Interviewer: The starting design is a 90-residue minibinder with this sequence: MIKETLESKALVLRATKDGNIVTISLYLRDNNGKETLEAQAILENVKSTPELYKGVLDVFIEVHDKFPGVSVENYRIVYRQFDKVIKKFV

Its target is a DUF6265 domain-containing protein from Pseudomonadota, possibly a single domain of it: MKHALIALAFSAGCTSTQLQAASPAAPPDHPLQWITDCWISESGAAKEVWSEAEAGYLFGYAVTLKEGGVSFFEQMRIQPGPLYVLNVYPKGIGPSKFVESLQGDQSITFINGAHDYPQLIHYQRLGDELHAHIALEDGTNRRDFAYQSCLN

Folding the sequences together gives this model.
Amino acid sequence: MKHALIALAFSAGCTSTQLQAASPAAPPDHPLQWITDCWISESGAAKEVWSEAEAGYLFGYAVTLKEGGVSFFEQMRIQPGPLYVLNVYPKGIGPSKFVESLQGDQSITFINGAHDYPQLIHYQRLGDELHAHIALEDGTNRRDFAYQSCLN
Amino acid sequence: MIKETLESKALVLRATKDGNIVTISLYLRDNNGKETLEAQAILENVKSTPELYKGVLDVFIEVHDKFPGVSVENYRIVYRQFDKVIKKFV
Repeated sequence: MKHALIALAFSAGCTSTQLQAASPAAPPDHPLQWITDCWISESGAAKEVWSEAEAGYLFGYAVTLKEGGVSFFEQMRIQPGPLYVLNVYPKGIGPSKFVESLQGDQSITFINGAHDYPQLIHYQRLGDELHAHIALEDGTNRRDFAYQSCLN
Repeated sequence: MIKETLESKALVLRATKDGNIVTISLYLRDNNGKETLEAQAILENVKSTPELYKGVLDVFIEVHDKFPGVSVENYRIVYRQFDKVIKKFV
């Protein structure tokens, strides 16, 4: 099984020298802005990061840690279009493409019925938590993931 | 010959397979019900479904660029219907 989702983290601290530029108080424009954060599992072993929107794109990565090392990583992007397409590169190999089938207020489902596994990727934000699951398109073989914001 | 017509309020997707040629045609439907062909992908010797999904997304992008006022729901409805029949075209 090719698993998507876990990648490199470059969150070096910038507190020593750089003041953040003050941003204008503009509201978020992207319909998927709710996914933009650093997300970490309760154990701390799984991390998923999604960037602020850039020209309609969101970029991200996921990483799984085991005993101080990276045991799995993946790069990702959500590209704009009439339907969003999630592109995933597990271990840098891809893309595998999953096309939006349903979008809720703070949820989205991506489908690739031609893929062996997963065929379905679902994200839902619940407050400061991100919940995801993968499955076959008919809902079977489901695996669930729960994350909280890294800044909690 | 295999033919499928998949439609929403503003879009009509017609997929045909004739021998080794799959043609994916996306029409825009106006308020009077008139359909105008706006994008087409022609695929030869399709061996698997990823090529077909790409063909559909390519015509979606072309029509979306030309007609940004067509709501996302129209594309979602047509895509979901195509997904149910895609294996007929492999």

How does the binder sit?

Designer: The structures and the effects on binding are all computed predictions, not measurements. The binder lays two helices across the target's strands and loops. On the first helix, Thr49 and Tyr53 rest against target Ala114, Leu57 against Val85 and Val99, Phe60 against Leu83, and His64 against Pro82.

On the second, Val72, Tyr75 and Tyr79 together cover target Pro82, Leu83 and Val99. Binder Arg76 forms a salt bridge with target Glu100, and binder Arg80 hydrogen-bonds to the backbone of target Ser101. Binder Asp83 lies near a like charge, target Glu137.

Interviewer: If binder Arg76 to Phe were made, would you call the result a stronger or weaker binder?

Designer: Much weaker, by prediction. Arginine pairs with target Glu100 and leans on Ser101. Phenylalanine has no charge to offer, and the variant cannot be placed reliably on the target.

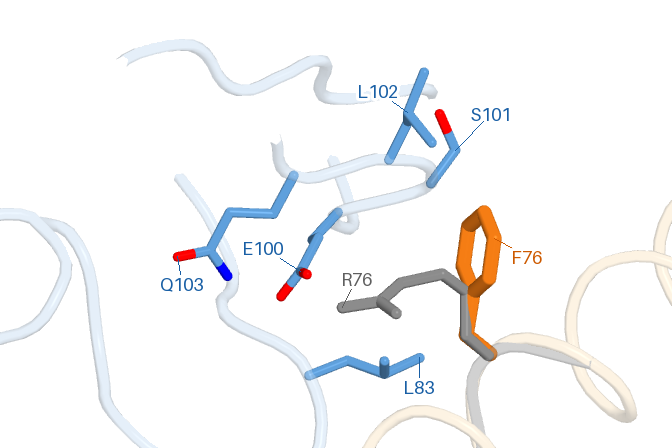
Arg76 to Phe, overlaid on the earlier pose, with the old side chain gray, the new one orange and target residues, including Glu100 and Ser101, blue. In every panel, a dashed line is a polar contact in that particular model; the description keeps to bonds found in a majority of the models.

Interviewer: What's the likely effect of binder Phe60 to Leu?

Designer: A large predicted loss in binding. The ring lies against target Leu83, and with leucine no dependable pose emerges. Both side chains are hydrophobic, so I infer that the ring's size or flat shape matters.

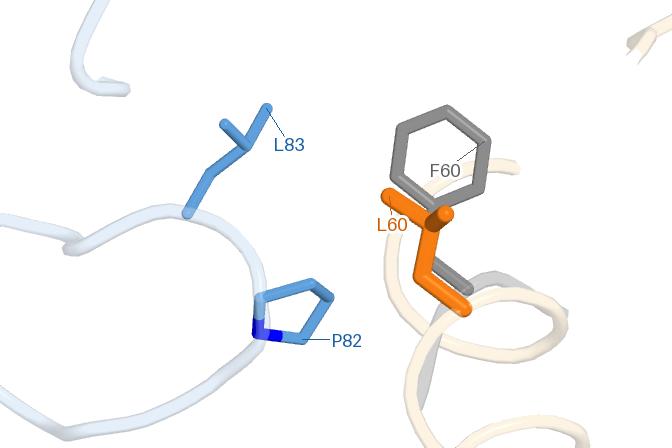
Phe60 to Leu, overlaid on the earlier pose, beside target Pro82 and Leu83.

Interviewer: Is binder Arg76 to Val harmful or helpful?

Designer: Very harmful, as modelled. Valine is too short to stand in for arginine and cannot form the salt bridge to target Glu100. It also suits helices less well. The binder's position again becomes uncertain.

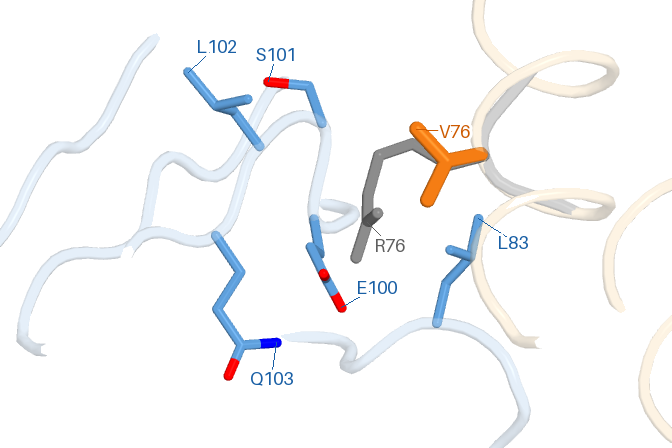
Arg76 to Val, overlaid on the earlier pose, near target Glu100 and Ser101.

Interviewer: Briefly describe the binding consequence of binder Tyr75 to Thr.

Designer: A steep predicted decline. Tyrosine spans Pro82 and Leu83 in a target loop, and the threonine variant has no clear placement. Aromatic rings stack well against proline, and a small branched side chain probably cannot cover the same surface.

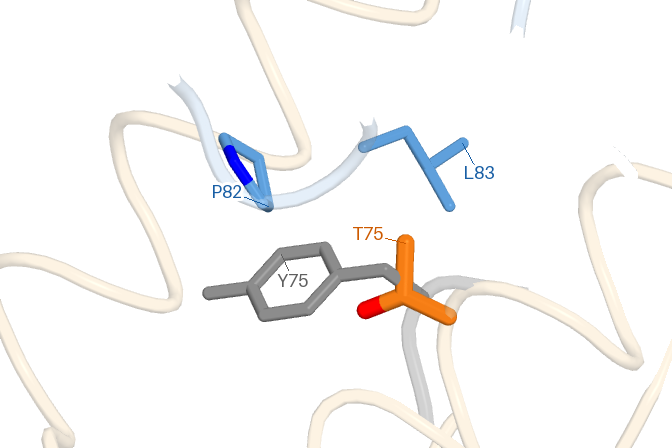
Tyr75 to Thr, with target Pro82 and Leu83.

Interviewer: Would binder Pro50 to Asn be worth keeping?

Designer: Yes, predicted binding improves greatly, and this replaces the starting design as the current lead. Proline makes no consistent target contact, and asparagine only grazes target Pro95. Elsewhere, binder Tyr53 gains a hydrogen bond to target Asn112, while binder Tyr79 settles against target Ile111 and bonds to its backbone. Proline restricts backbone geometry, so replacing it may let the helices seat better.

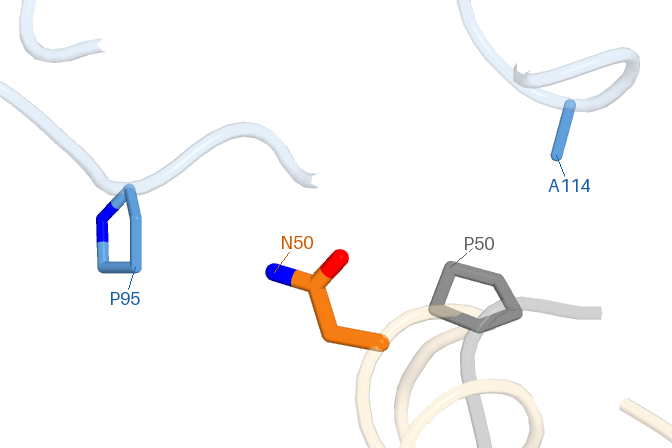
Pro50 to Asn, with target Pro95 and Ala114.

Interviewer: Is binder Tyr53 to Ile predicted to strengthen or weaken binding?

Designer: Predicted to weaken it sharply. In the current lead, tyrosine rests on target Asn112 and Ala114, hydrogen-bonding to Asn112 and to the backbone of Gly113 and Ala114. Isoleucine's side chain cannot make those bonds, and the variant has no trustworthy pose. This design seems to depend on its hold on that loop.

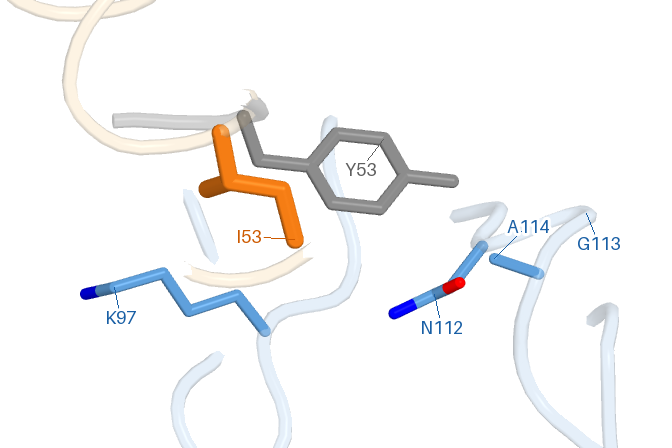
Tyr53 to Ile, overlaid on the earlier pose, with target Lys97, Asn112, Gly113 and Ala114.

Interviewer: Would binder Lys54 to Asp give a stronger or weaker binder?

Designer: Stronger, in the prediction, so the edit joins Asn50 in the current lead. Lysine has no lasting partner on the target, whereas aspartate forms a salt bridge with target Lys97. Putting a negative charge opposite that positive one plausibly explains the gain.

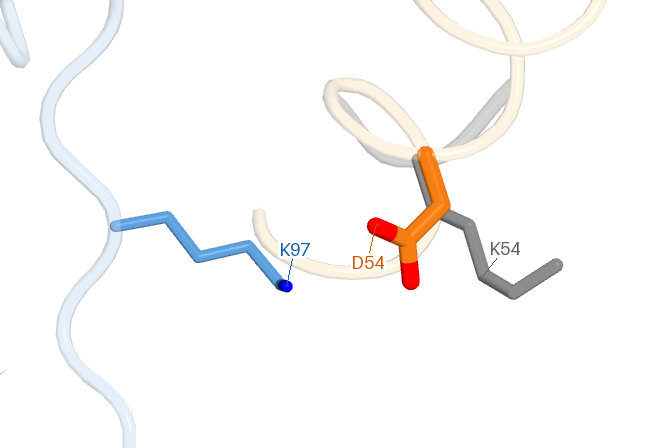
Lys54 to Asp, with target Lys97.

Interviewer: What effect would you expect from binder Val72 to Asp?

Designer: An expected loss in binding. Valine brushes target Pro82, Leu83 and Glu100, and aspartate keeps only the light contact with Pro82 and Leu83. Such faint contacts explain little, though a negative charge may be unwelcome beside a hydrophobic patch and a glutamate.

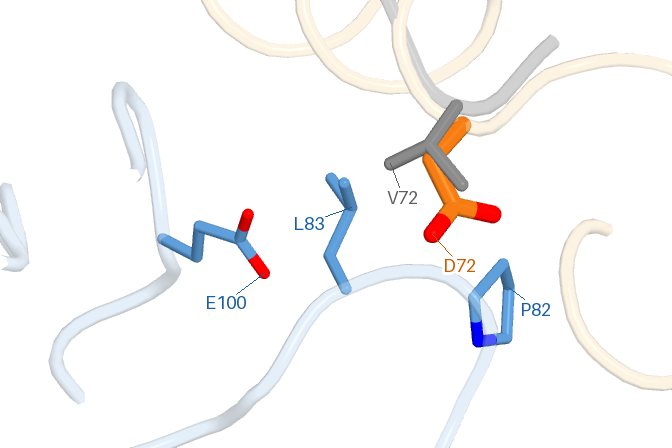
Val72 to Asp, with target Pro82, Leu83 and Glu100.

Interviewer: Does binder Leu57 to Phe help or harm?

Designer: It does considerable harm to predicted binding. Either side chain meets target Val85 and Val99, but with phenylalanine, binder Tyr53 loses its hydrogen bond to the backbone of target Gly113. The bulkier ring may shift the helix enough to disturb its neighbours.

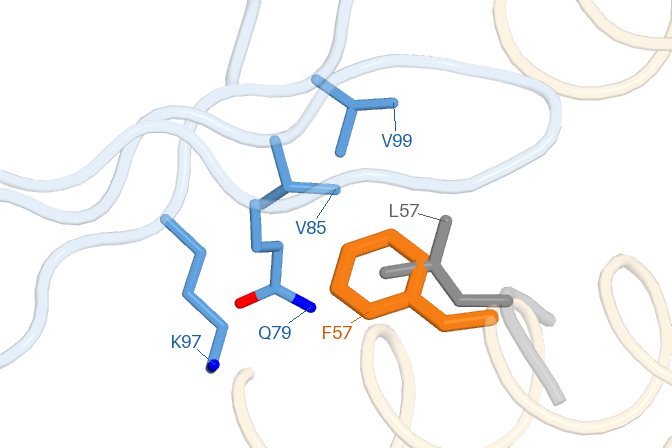
Leu57 to Phe, with target Gln79, Val85, Lys97 and Val99.

Interviewer: Sum up the binding consequence of binder Arg76 to Tyr.

Designer: A computed decline. Arginine here lies against target Leu83 and Ser101 and pairs with Glu100. Tyrosine keeps that packing, extends it to Glu100 and Leu102, and hydrogen-bonds to Glu100 and the backbone of Gln103. The wider contact apparently does not repay the lost salt bridge.

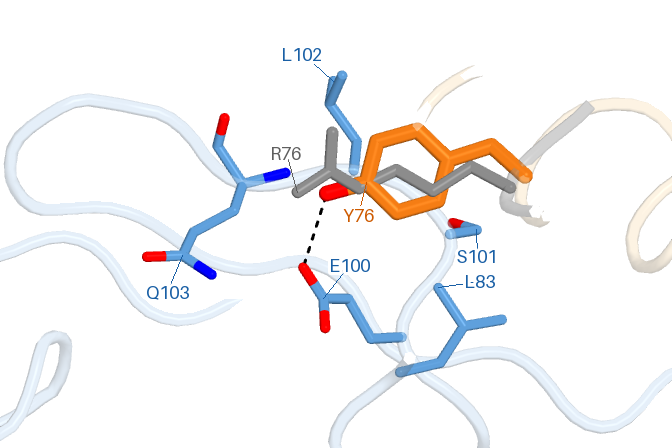
Arg76 to Tyr, with target Leu83 and Glu100 through Gln103.

Interviewer: If binder Ile61 to Gln were adopted, would it be worth keeping?

Designer: Yes, modelled binding improves, and the current lead now carries Asn50, Asp54 and Gln61. Isoleucine just reaches target Pro82, while glutamine skims Pro80 and Gly81 too. Binder Asp54 also gains packing against target Lys97. A flexible polar side chain may suit this edge of the interface, but these light contacts don't establish the cause.

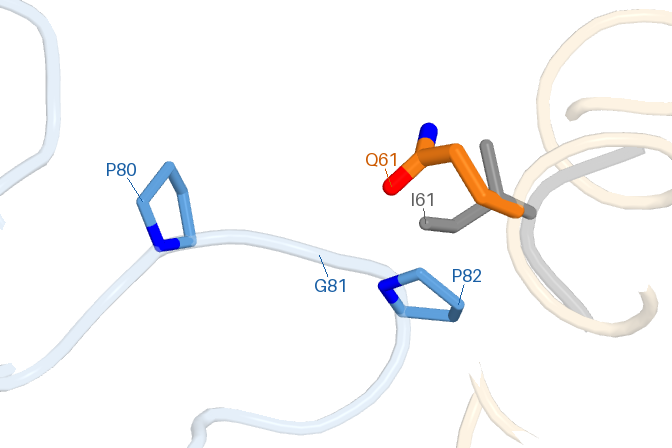
Ile61 to Gln, with target Pro80, Gly81 and Pro82.

Interviewer: Is binder Asp83 to Leu expected to strengthen or weaken binding?

Designer: Expected to weaken it greatly. Although aspartate sits near target Glu137, it also fits against Ile111 and Asn112 and hydrogen-bonds to the backbone of Gly113. Leucine holds no stable contact. Packing is also lost between binder Asp54 and target Lys97, and between binder Tyr79 and target Ile111. The aspartate's contacts seem to outweigh any repulsion.

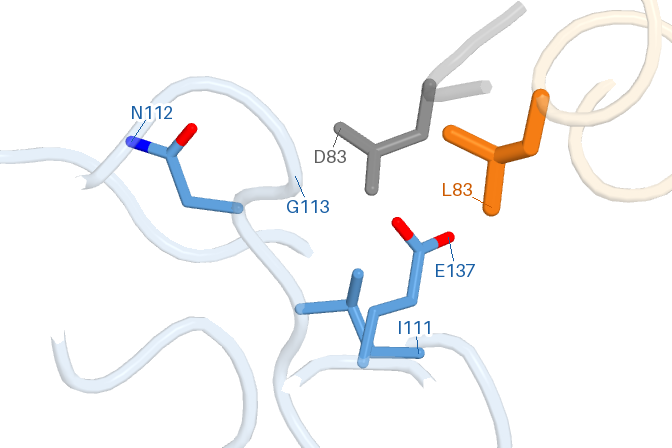
Asp83 to Leu, with target Ile111, Asn112, Gly113 and Glu137.

Interviewer: With binder Arg76 to Glu, is the result stronger or weaker?

Designer: Weaker, as computed. Glutamate still meets target Leu83 and Ser101 and adds Leu102, but it presses a like charge against Glu100 where the salt bridge was. Binder Asp54 loses its packing with target Lys97 as well. Phenylalanine, valine, tyrosine and glutamate all lack arginine's positive charge, which may be their shared problem.

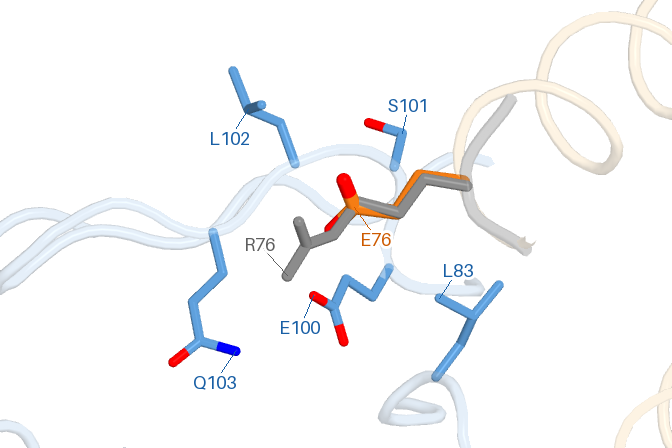
Arg76 to Glu, with target Leu83, Glu100, Ser101 and Leu102.

Interviewer: What's the likely effect of binder Thr49 to Val?

Designer: No real change in predicted binding, so threonine stays. The similarly shaped side chains both rest on target Ala114, suggesting that the hydroxyl matters little. Binder Tyr53 loses its bond to the Ala114 backbone, and binder Asp54 its packing with target Lys97, at no evident cost.

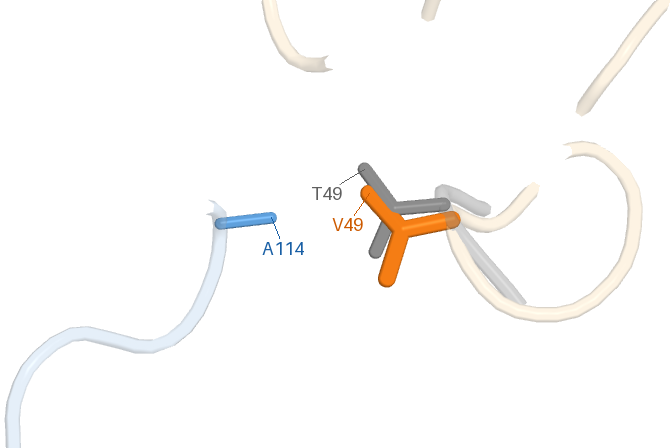
Thr49 to Val, with target Ala114.

Interviewer: Is binder Tyr53 to His harmful or helpful?

Designer: Neither, according to the prediction, and the current lead stands. Histidine gives up tyrosine's contacts with target Asn112, Gly113 and Ala114 and lies against Lys97 instead. Binder Ile86 picks up target Ala114, while binder Asp54 and Leu57 lose their packing with target Lys97 and Val99, respectively. The gains and losses appear to balance.

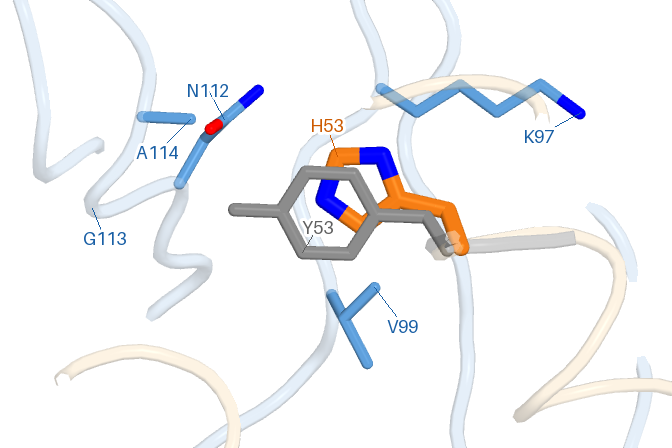
Tyr53 to His, with target Lys97, Val99 and Asn112 through Ala114.

Interviewer: What is the consequence of binder Tyr53 to Ile on the current lead?

Designer: A predicted improvement, and the edit is kept. Like histidine, isoleucine trades the loop contacts for target Lys97, with binder Ile86 reaching target Ala114 and binder Leu57 leaving target Val99. Here, though, binder Asp54 keeps its packing with Lys97, and isoleucine may suit that lysine's hydrocarbon stem.

The same edit fares very badly in the earlier step, without Asp54 and Gln61. The Asp54 salt bridge may make tyrosine's bonds dispensable, but no variant separates its role from that of Gln61.

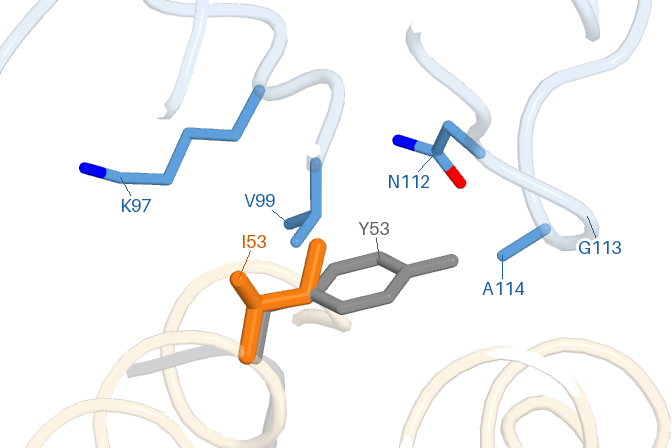
Tyr53 to Ile, with target Lys97, Val99 and Asn112 through Ala114.

Interviewer: Which design ranks best overall?

Designer: The one combining Pro50 to Asn, Tyr53 to Ile, Lys54 to Asp and Ile61 to Gln: MIKETLESKALVLRATKDGNIVTISLYLRDNNGKETLEAQAILENVKSTNELIDGVLDVFQEVHDKFPGVSVENYRIVYRQFDKVIKKFV

It is predicted to bind far better than the start, with a confidently modelled interface. Its Asn50 now hydrogen-bonds to the backbone of target Pro95 and joins binder Ile53 and Asp54 around target Lys97.

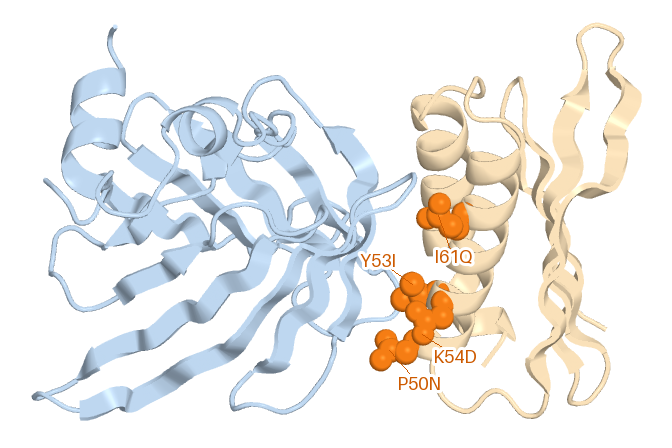
The whole final complex, with the target pale blue, the binder pale orange and the side chains that differ from the start as orange spheres.

Interviewer: What does this target want from a binder?

Designer: The predictions favor aromatic rings at binder positions 60 and 75, over the target's Pro82 and Leu83 patch, and leucine rather than a bulkier ring at 57, against target Val85. Binder Tyr79 extends that hydrophobic surface, though no edit tests it. They also favor complementary charges, with binder Arg76 facing target Glu100 and binder Asp54 facing target Lys97, along with Asp83 to hold the target backbone at Gly113.

At the binder's margins, they prefer asparagine to proline at 50 and glutamine to isoleucine at 61, and accept threonine or valine at 49. Position 53 depends on its surroundings: tyrosine is favored over isoleucine without Asp54 and Gln61, and isoleucine with them. The predictions argue against shrinking the rings at 60 or 75, removing the positive charge at 76, putting aspartate at 72, or swapping Asp83 for leucine just because a like charge is nearby.